# Shaping a nanobody against an SDR family oxidoreductase

A phenylalanine on a strand marks this binding site, between a helix rich in glutamates and another bearing isoleucine and leucine. The target is an SDR family NAD(P)-dependent oxidoreductase from Gammaproteobacteria, possibly just one domain of it.

Target sequence: MILFGKKDQPSRNAYAVVTGAGSGIGRSFAVELAKRGGSVVCADINLEAAEETVTLLEQQGAKAFAMRCDVGDAEQVNHLAETAEILFGHPVTLVINNA

Starting nanobody: EVQLVESGGGLVQAGDSLRLSCTASGRTSGVGSMAWFRQAPGKEREFVSVIRLSTGSTDYADSVRGRFSISADSAKNTVYLQMNSLKPEDTAVYYCAVFPFAGRYARYYAHLAAHWGQGTQVTVSS

Here is the predicted structure of the unmutated complex.
Amino acid sequence: MILFGKKDQPSRNAYAVVTGAGSGIGRSFAVELAKRGGSVVCADINLEAAEETVTLLEQQGAKAFAMRCDVGDAEQVNHLAETAEILFGHPVTLVINNA
Amino acid sequence: EVQLVESGGGLVQAGDSLRLSCTASGRTSGVGSMAWFRQAPGKEREFVSVIRLSTGSTDYADSVRGRFSISADSAKNTVYLQMNSLKPEDTAVYYCAVFPFAGRYARYYAHLAAHWGQGTQVTVSS
Repeated sequence: MILFGKKDQPSRNAYAVVTGAGSGIGRSFAVELAKRGGSVVCADINLEAAEETVTLLEQQGAKAFAMRCDVGDAEQVNHLAETAEILFGHPVTLVINNA
Repeated sequence: EVQLVESGGGLVQAGDSLRLSCTASGRTSGVGSMAWFRQAPGKEREFVSVIRLSTGSTDYADSVRGRFSISADSAKNTVYLQMNSLKPEDTAVYYCAVFPFAGRYARYYAHLAAHWGQGTQVTVSS
């Protein structure tokens, strides 16, 4: 599962998608991932809330994006994943399904 | 679908002002930011300005900073581009775009625009 060494924590330098990132535990995950050098797409059904989280991440110097996503809608979830890969220029390496 | 309607283009003299508008209609709930791009004859489409709809935060290409101003009326799903002190090199077709994401890097991701308008011509004569 996790390999030890410089790459023994998947949360370090992650290319991460966090759902439910607009508040609560999801926001906390996004902030921590940014502290660990990650790039983060913050997804929430409430886009304004996701933008608030992105503002926090940007204040830390992180590369971050907000997207509206209803996790009950498979097409929106697929769109989120496809968009994140392009925004990162790298495959997604971590998904936090918090919504 | 989202549909974008631009307006406000025209022929003006150097030093004049123009105000472009772009109204988004249809399924706009997923729009994170709106932007203006432009394409001069024989050149590639280039970024002009972007506004993040939730925060009102803006960014501009260096070539227009201080002369152009982007604003939004989120109740009308409309963005405006106020273009002051126009120069012949501002001559281009101006395109409105909508993006499903918001973030300071939107300027680098024209290929991720969900929809483009048909464009409005701005011609600045010397």

All structures and binding effects here are computed, not measured. Numbering is sequential along each chain, with no antibody scheme. Each trial alters the baseline, the best design so far, in its binding loops (CDR1 to CDR3).

## F101H/Y105S

Problem: What if two CDR3 aromatics become histidine and serine?

Solution: Predicted binding is much weaker. Binder Phe101 lay against target Phe65, Met67 and Leu87, and binder Tyr105 against target Lys63 and Phe65. The variant has no reliable placement. Losing hydrophobic cover is a plausible cause, though neither substitution can be singled out.

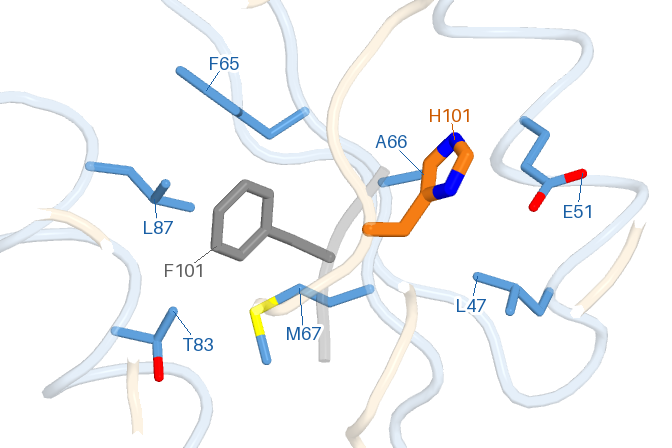
F101H near target Phe65, Met67 and Leu87, with the old side chain gray, the new one orange and target residues blue. The close-ups each come from a single predicted structure, whose polar contacts are dashed; the text goes by what most predictions agree on, which may be fewer bonds.

## A102D/Y105E

Problem: How does CDR3 fare with two acidic side chains?

Solution: The pair is predicted to diminish binding sharply, leaving no dependable pose. Binder Ala102 touched target Glu51 and shared a backbone hydrogen bond with target Ala66. Aspartate may be repelled by that glutamate, while Y105E removes a ring from beside target Phe65.

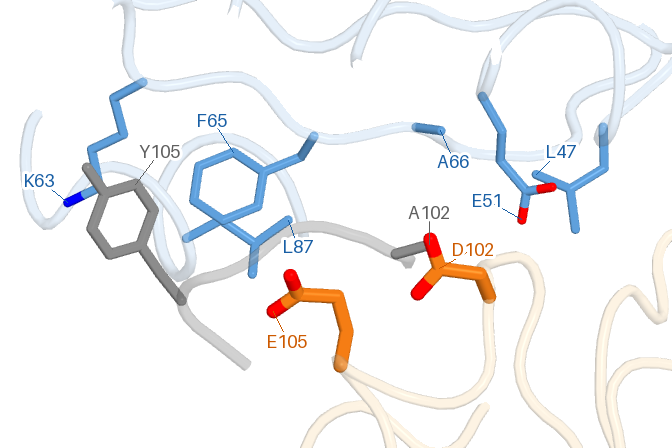
A102D/Y105E with target Glu51, Lys63, Phe65 and Ala66.

## S54R

Problem: What does arginine do in place of this CDR2 serine?

Solution: It is predicted to boost binding and joins the baseline. Like serine, it rests against target Glu48 and Glu51, but it adds a salt bridge to Glu48. A long, positive side chain probably suits this acidic helix, even though binder Arg104 loses some packing against target Glu58.

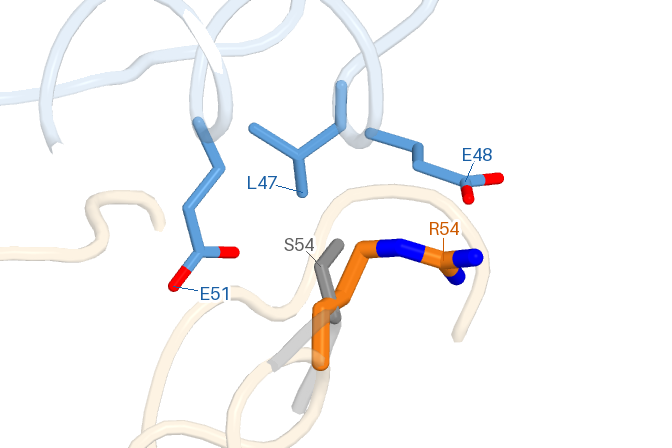
S54R beside target Leu47, Glu48 and Glu51.

## G30R/F101L

Problem: What follows from arginine in CDR1 with leucine in CDR3?

Solution: Predicted binding is greatly reduced. Binder Gly30 grazed target Leu47 and Arg68, and binder Phe101 met target Phe65 and Leu87. The variant cannot be placed with confidence, so repulsion from Arg68 and loss of the ring remain only possible causes.

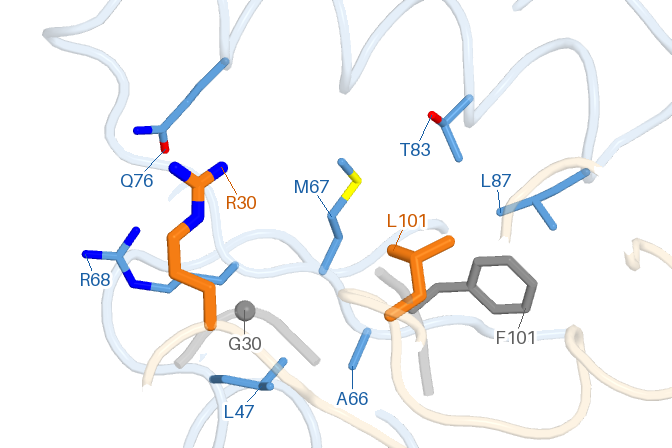
G30R/F101L with target Leu47, Met67, Arg68 and Leu87.

## A102L

Problem: What happens when this CDR3 alanine grows into leucine?

Solution: The substitution is expected to reduce affinity severely. Alanine sat against target Glu51 with its backbone bonded to target Ala66, whereas leucine yields no convincing pose. A branched side chain may be hard to fit where the backbones approach so closely.

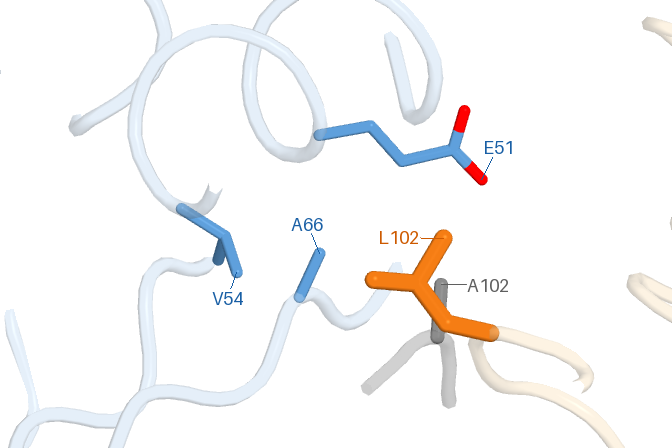
A102L near target Glu51, Val54 and Ala66.

## R52Y/R104K

Problem: What if arginines in CDR2 and CDR3 become tyrosine and lysine?

Solution: Predicted binding is far weaker, and the docking becomes uncertain. Both arginines formed salt bridges with target Glu58. Tyrosine gives up the charge, while lysine keeps it with fewer hydrogen-bonding options, so either could contribute.

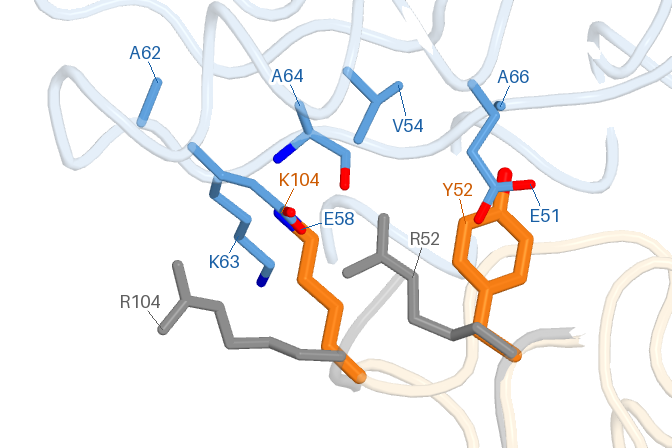
R52Y/R104K laid onto the earlier design's pose, with target Glu51, Val54 and Glu58.

## G30S/P100E

Problem: How do serine in CDR1 and glutamate in CDR3 affect the design?

Solution: Predicted binding is improved, and both enter the baseline. Binder Ser30 settles against target Arg68, which glycine only brushed. Binder Glu100, like the proline, skims target Ala66, Met67 and His79, and binder Arg104 regains its packing with target Glu58. The added contacts may help, but the credit cannot be divided.

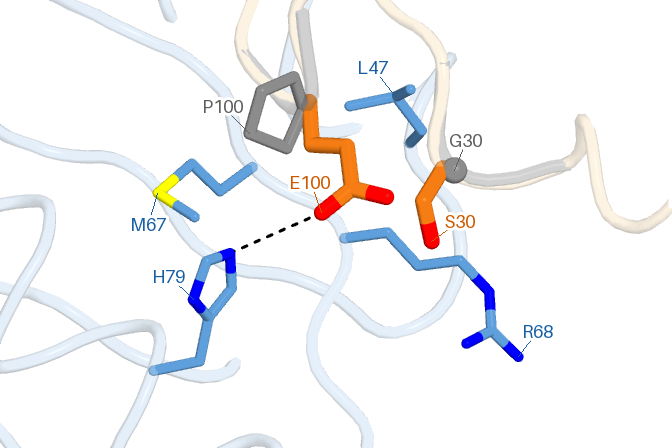
G30S/P100E with target Leu47, Met67, Arg68 and His79.

## V31M/R104P

Problem: What comes of methionine in CDR1 and proline in CDR3?

Solution: Predicted binding is essentially unchanged, so the baseline stays. Binder position 31 remains at the fringe of target Leu47. Binder Pro104 trades arginine's salt bridge and hydrogen bond with target Glu58 for contact with target Phe65. New packing elsewhere, on target Thr83 and Ile86, may help offset that loss.

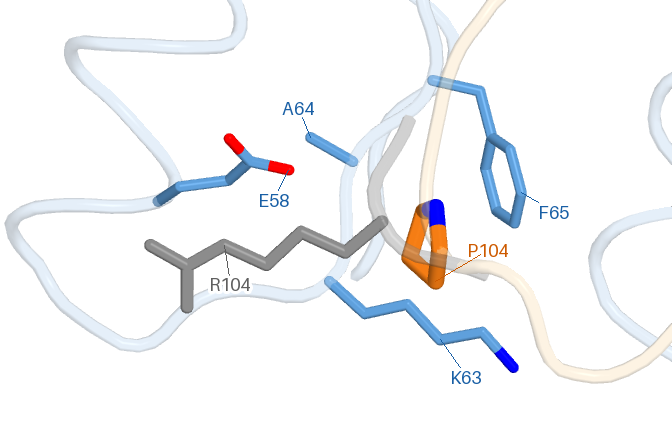
R104P with target Glu58, Lys63, Ala64 and Phe65.

## R54N/E100H

Problem: What if charged residues in CDR2 and CDR3 become asparagine and histidine?

Solution: Together they are predicted to diminish binding. Binder Asn54 still meets target Glu48 and Glu51 but cannot complement their charge. Binder His100, like glutamate, makes only glancing contacts, now including target Arg68. Losing either charge could matter.

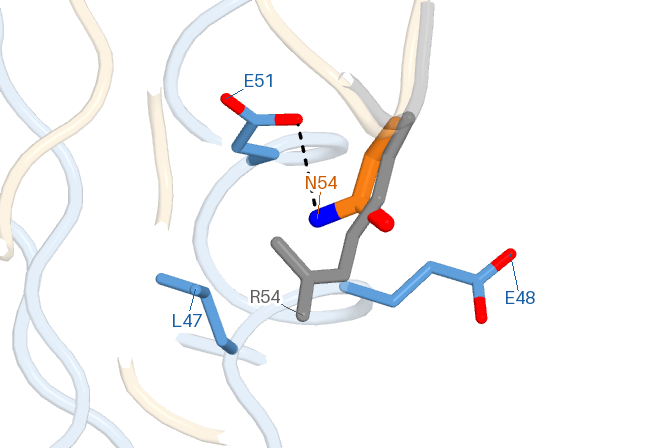
R54N beside target Leu47, Glu48 and Glu51.

## F101I/G103S

Problem: How does CDR3 respond to isoleucine and serine?

Solution: Predicted binding is about the same, and neither is kept. Binder Ile101 loses phenylalanine's close fit against target Phe65, Met67 and Leu87. Where glycine made little contact, binder Ser103 touches Phe65 and hydrogen bonds to the backbone of target Ala64. One substitution may compensate for the other.

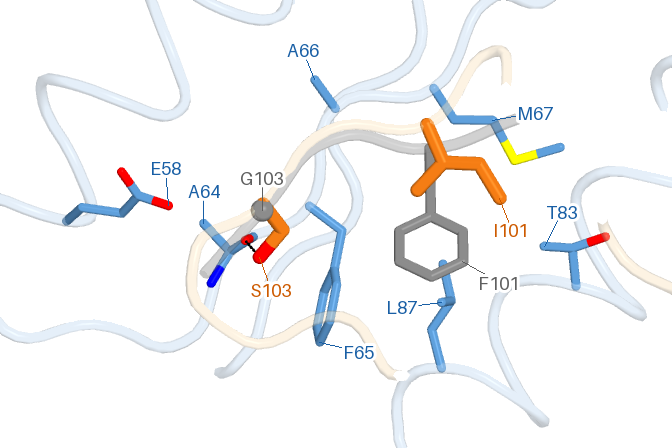
F101I/G103S with target Ala64, Phe65, Met67 and Leu87.

## A102Y

Problem: What does tyrosine do in place of this CDR3 alanine?

Solution: It is expected to reduce affinity. Tyrosine keeps the backbone bond to target Ala66 and adds packing there and on target Val54. However, binder Arg52 loses its salt bridge to target Glu58, and binder Arg54 its contact with target Glu48. Extra bulk seems to disturb the neighbours.

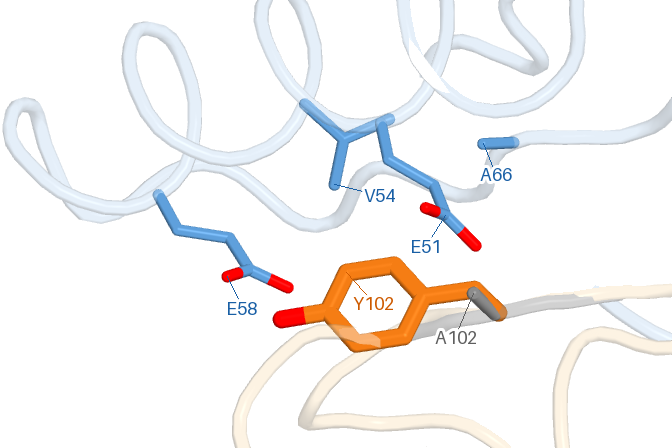
A102Y with target Glu51, Val54, Glu58 and Ala66.

## G103L/Y105G

Problem: What if CDR3 gains a side chain at one position and sheds one at another?

Solution: Predicted binding is much reduced, with no trustworthy pose. Binder Gly103 lay lightly by target Glu58 and Ala64, where leucine might crowd. Removing binder Tyr105 also takes its ring away from target Lys63 and Phe65.

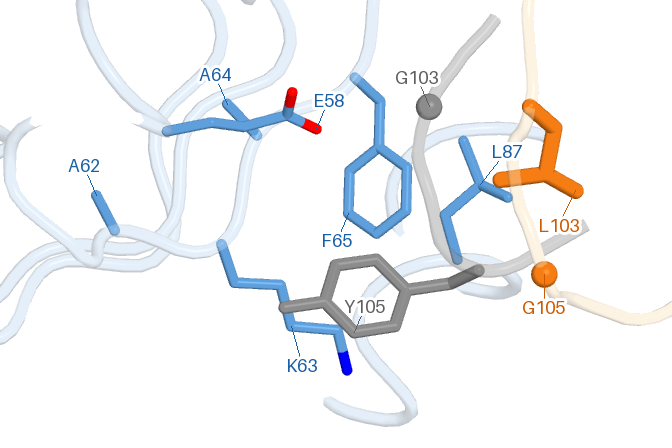
G103L/Y105G with target Glu58, Lys63, Ala64 and Phe65.

## R54H/G103V

Problem: How do histidine in CDR2 and valine in CDR3 fare?

Solution: They are predicted to diminish binding greatly. Binder His54 retains contact with target Glu48 and hydrogen bonds to target Glu51, and binder Val103 newly reaches target Phe65. Yet binder Arg104 loses its backbone hydrogen bond to target Glu58. Reduced positive charge or a strained loop may outweigh the new contacts.

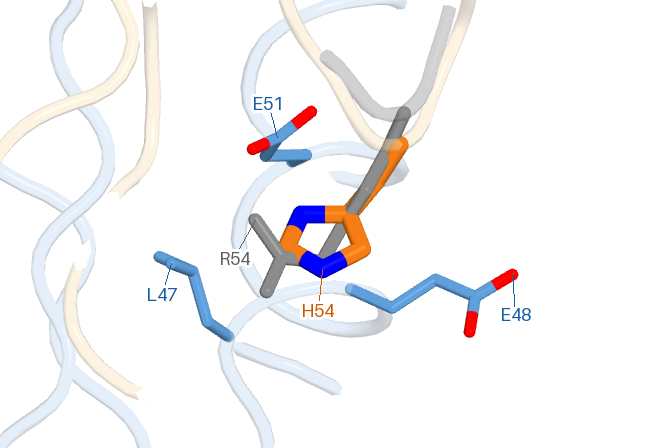
R54H beside target Leu47, Glu48 and Glu51.

## S30N

Problem: What changes when this CDR1 serine becomes asparagine?

Solution: Predicted binding is weaker. Both side chains lean on target Arg68, so the contacts do not explain the difference.

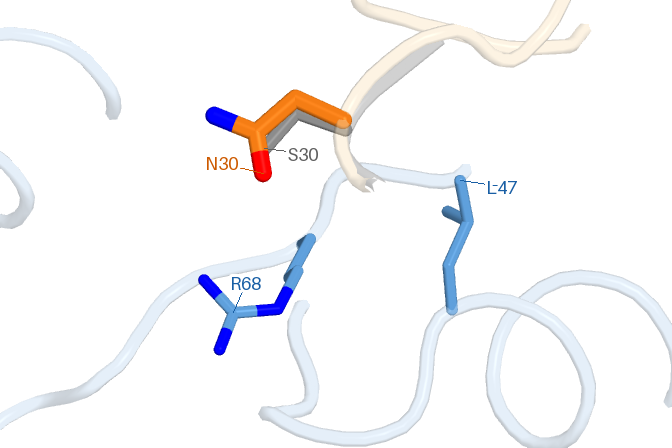
S30N near target Leu47 and Arg68.

## H111Q

Problem: What if glutamine replaces histidine late in CDR3?

Solution: This is expected to enhance affinity and is carried forward. Glutamine touches target Ile86 more lightly than histidine did, so the benefit may be indirect. Binder Arg52 gains a salt bridge to target Glu51 and binder Phe101 reaches target Thr83, although binder Ala102 slips off Glu51.

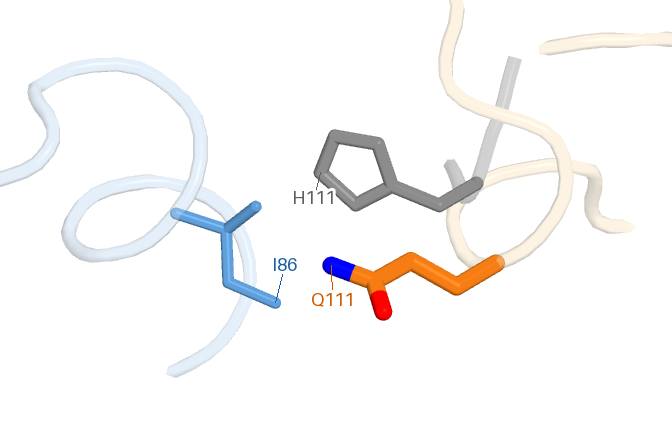
H111Q beside target Ile86.

## G32R/F101L

Problem: What results from arginine at this CDR1 glycine, paired with leucine in CDR3?

Solution: Predicted binding is far weaker. Glycine only skimmed target Leu47, whereas binder Arg32 presses against it and forms a salt bridge with target Glu51. Meanwhile binder Arg52 loses its bridges to target Glu51 and Glu58, suggesting that the arginines compete. Binder Leu101 still contacts target Thr83 and Leu87, but may share the blame.

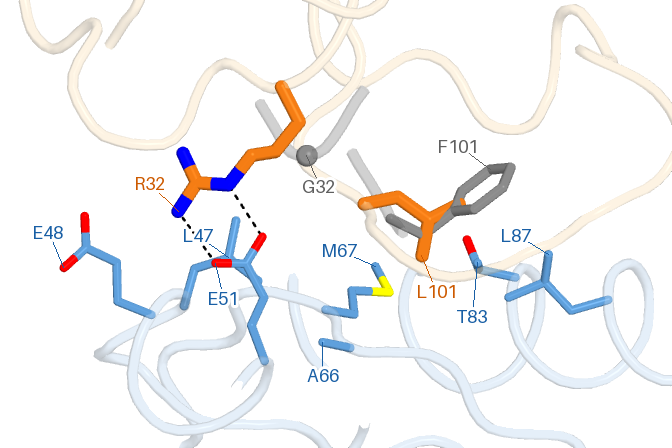
G32R/F101L with target Leu47, Glu51, Met67, Thr83 and Leu87.

## A106F

Problem: How does phenylalanine compare with alanine at this CDR3 position?

Solution: It is predicted to diminish binding. Alanine nestled against target Phe65, but the larger residue finds no lasting contact with the target. The ring probably does not fit where the methyl group did.

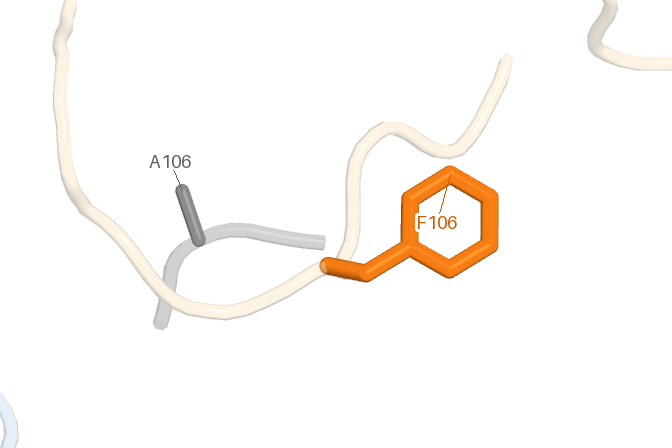
A106F with the old binder laid onto the new pose and no target residue close enough to draw.

## G32A/A113I

Problem: What do alanine in CDR1 and isoleucine in CDR3 do together?

Solution: Predicted binding is stronger, and both are kept. Binder Ala32 brushes target Leu47, as glycine did, and now target Glu51, while binder position 113 has no stable contact either way. Binder Phe101 returns to target Phe65, and binder Ser29 takes over from Ser30 against target Arg68. Either substitution may act through loop shape.

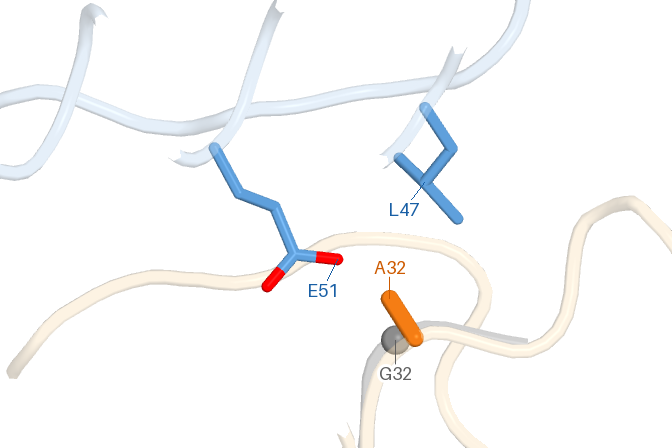
G32A near target Leu47 and Glu51.

## What this target wants

The best design combines G30S/G32A/S54R/P100E/H111Q/A113I. Its predicted binding is much stronger than that of the starting nanobody, and its interface is modelled with confidence.

Final sequence: EVQLVESGGGLVQAGDSLRLSCTASGRTSSVASMAWFRQAPGKEREFVSVIRLRTGSTDYADSVRGRFSISADSAKNTVYLQMNSLKPEDTAVYYCAVFEFAGRYARYYAQLIAHWGQGTQVTVSS

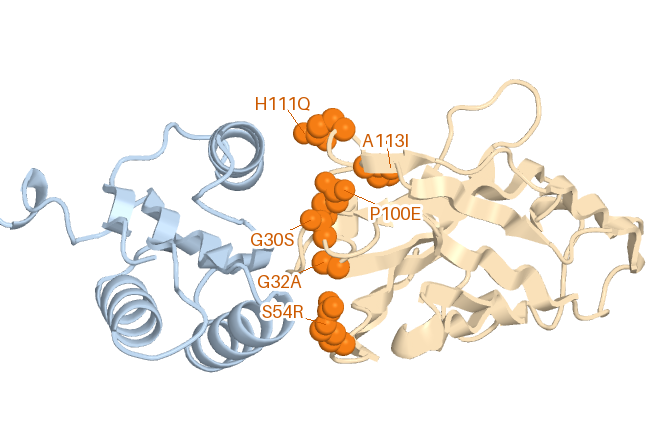
The final complex, with the target pale blue, the binder pale orange and side chains that differ from the start as orange spheres.

Along the target's acidic helix, the predictions favor arginines. Binder Arg52 pairs with target Glu58 and binder Arg54 with target Glu51. Binder Arg104 also engages Glu58, though proline is tolerated there alongside V31M.

Over target Phe65, Met67, Ile86 and Leu87, they favor aromatic and hydrophobic side chains, supplied by binder Phe101, Tyr109 and Leu112. Between these two regions, a small alanine at binder position 102, backbone-bonded to target Ala66, outperforms every replacement tried. The rim takes polar residues, with binder Ser29, Glu100 and Gln111 meeting target Arg68, His79 and Ile86, respectively.

The predictions disfavor bulk at binder positions 102 and 106, and asparagine at 30. Paired substitutions also caution, less directly, against replacing binder Arg52 or Tyr105, putting leucine or histidine at 101, or adding arginine at 30 or 32. A new contact is best judged together with the ones it displaces.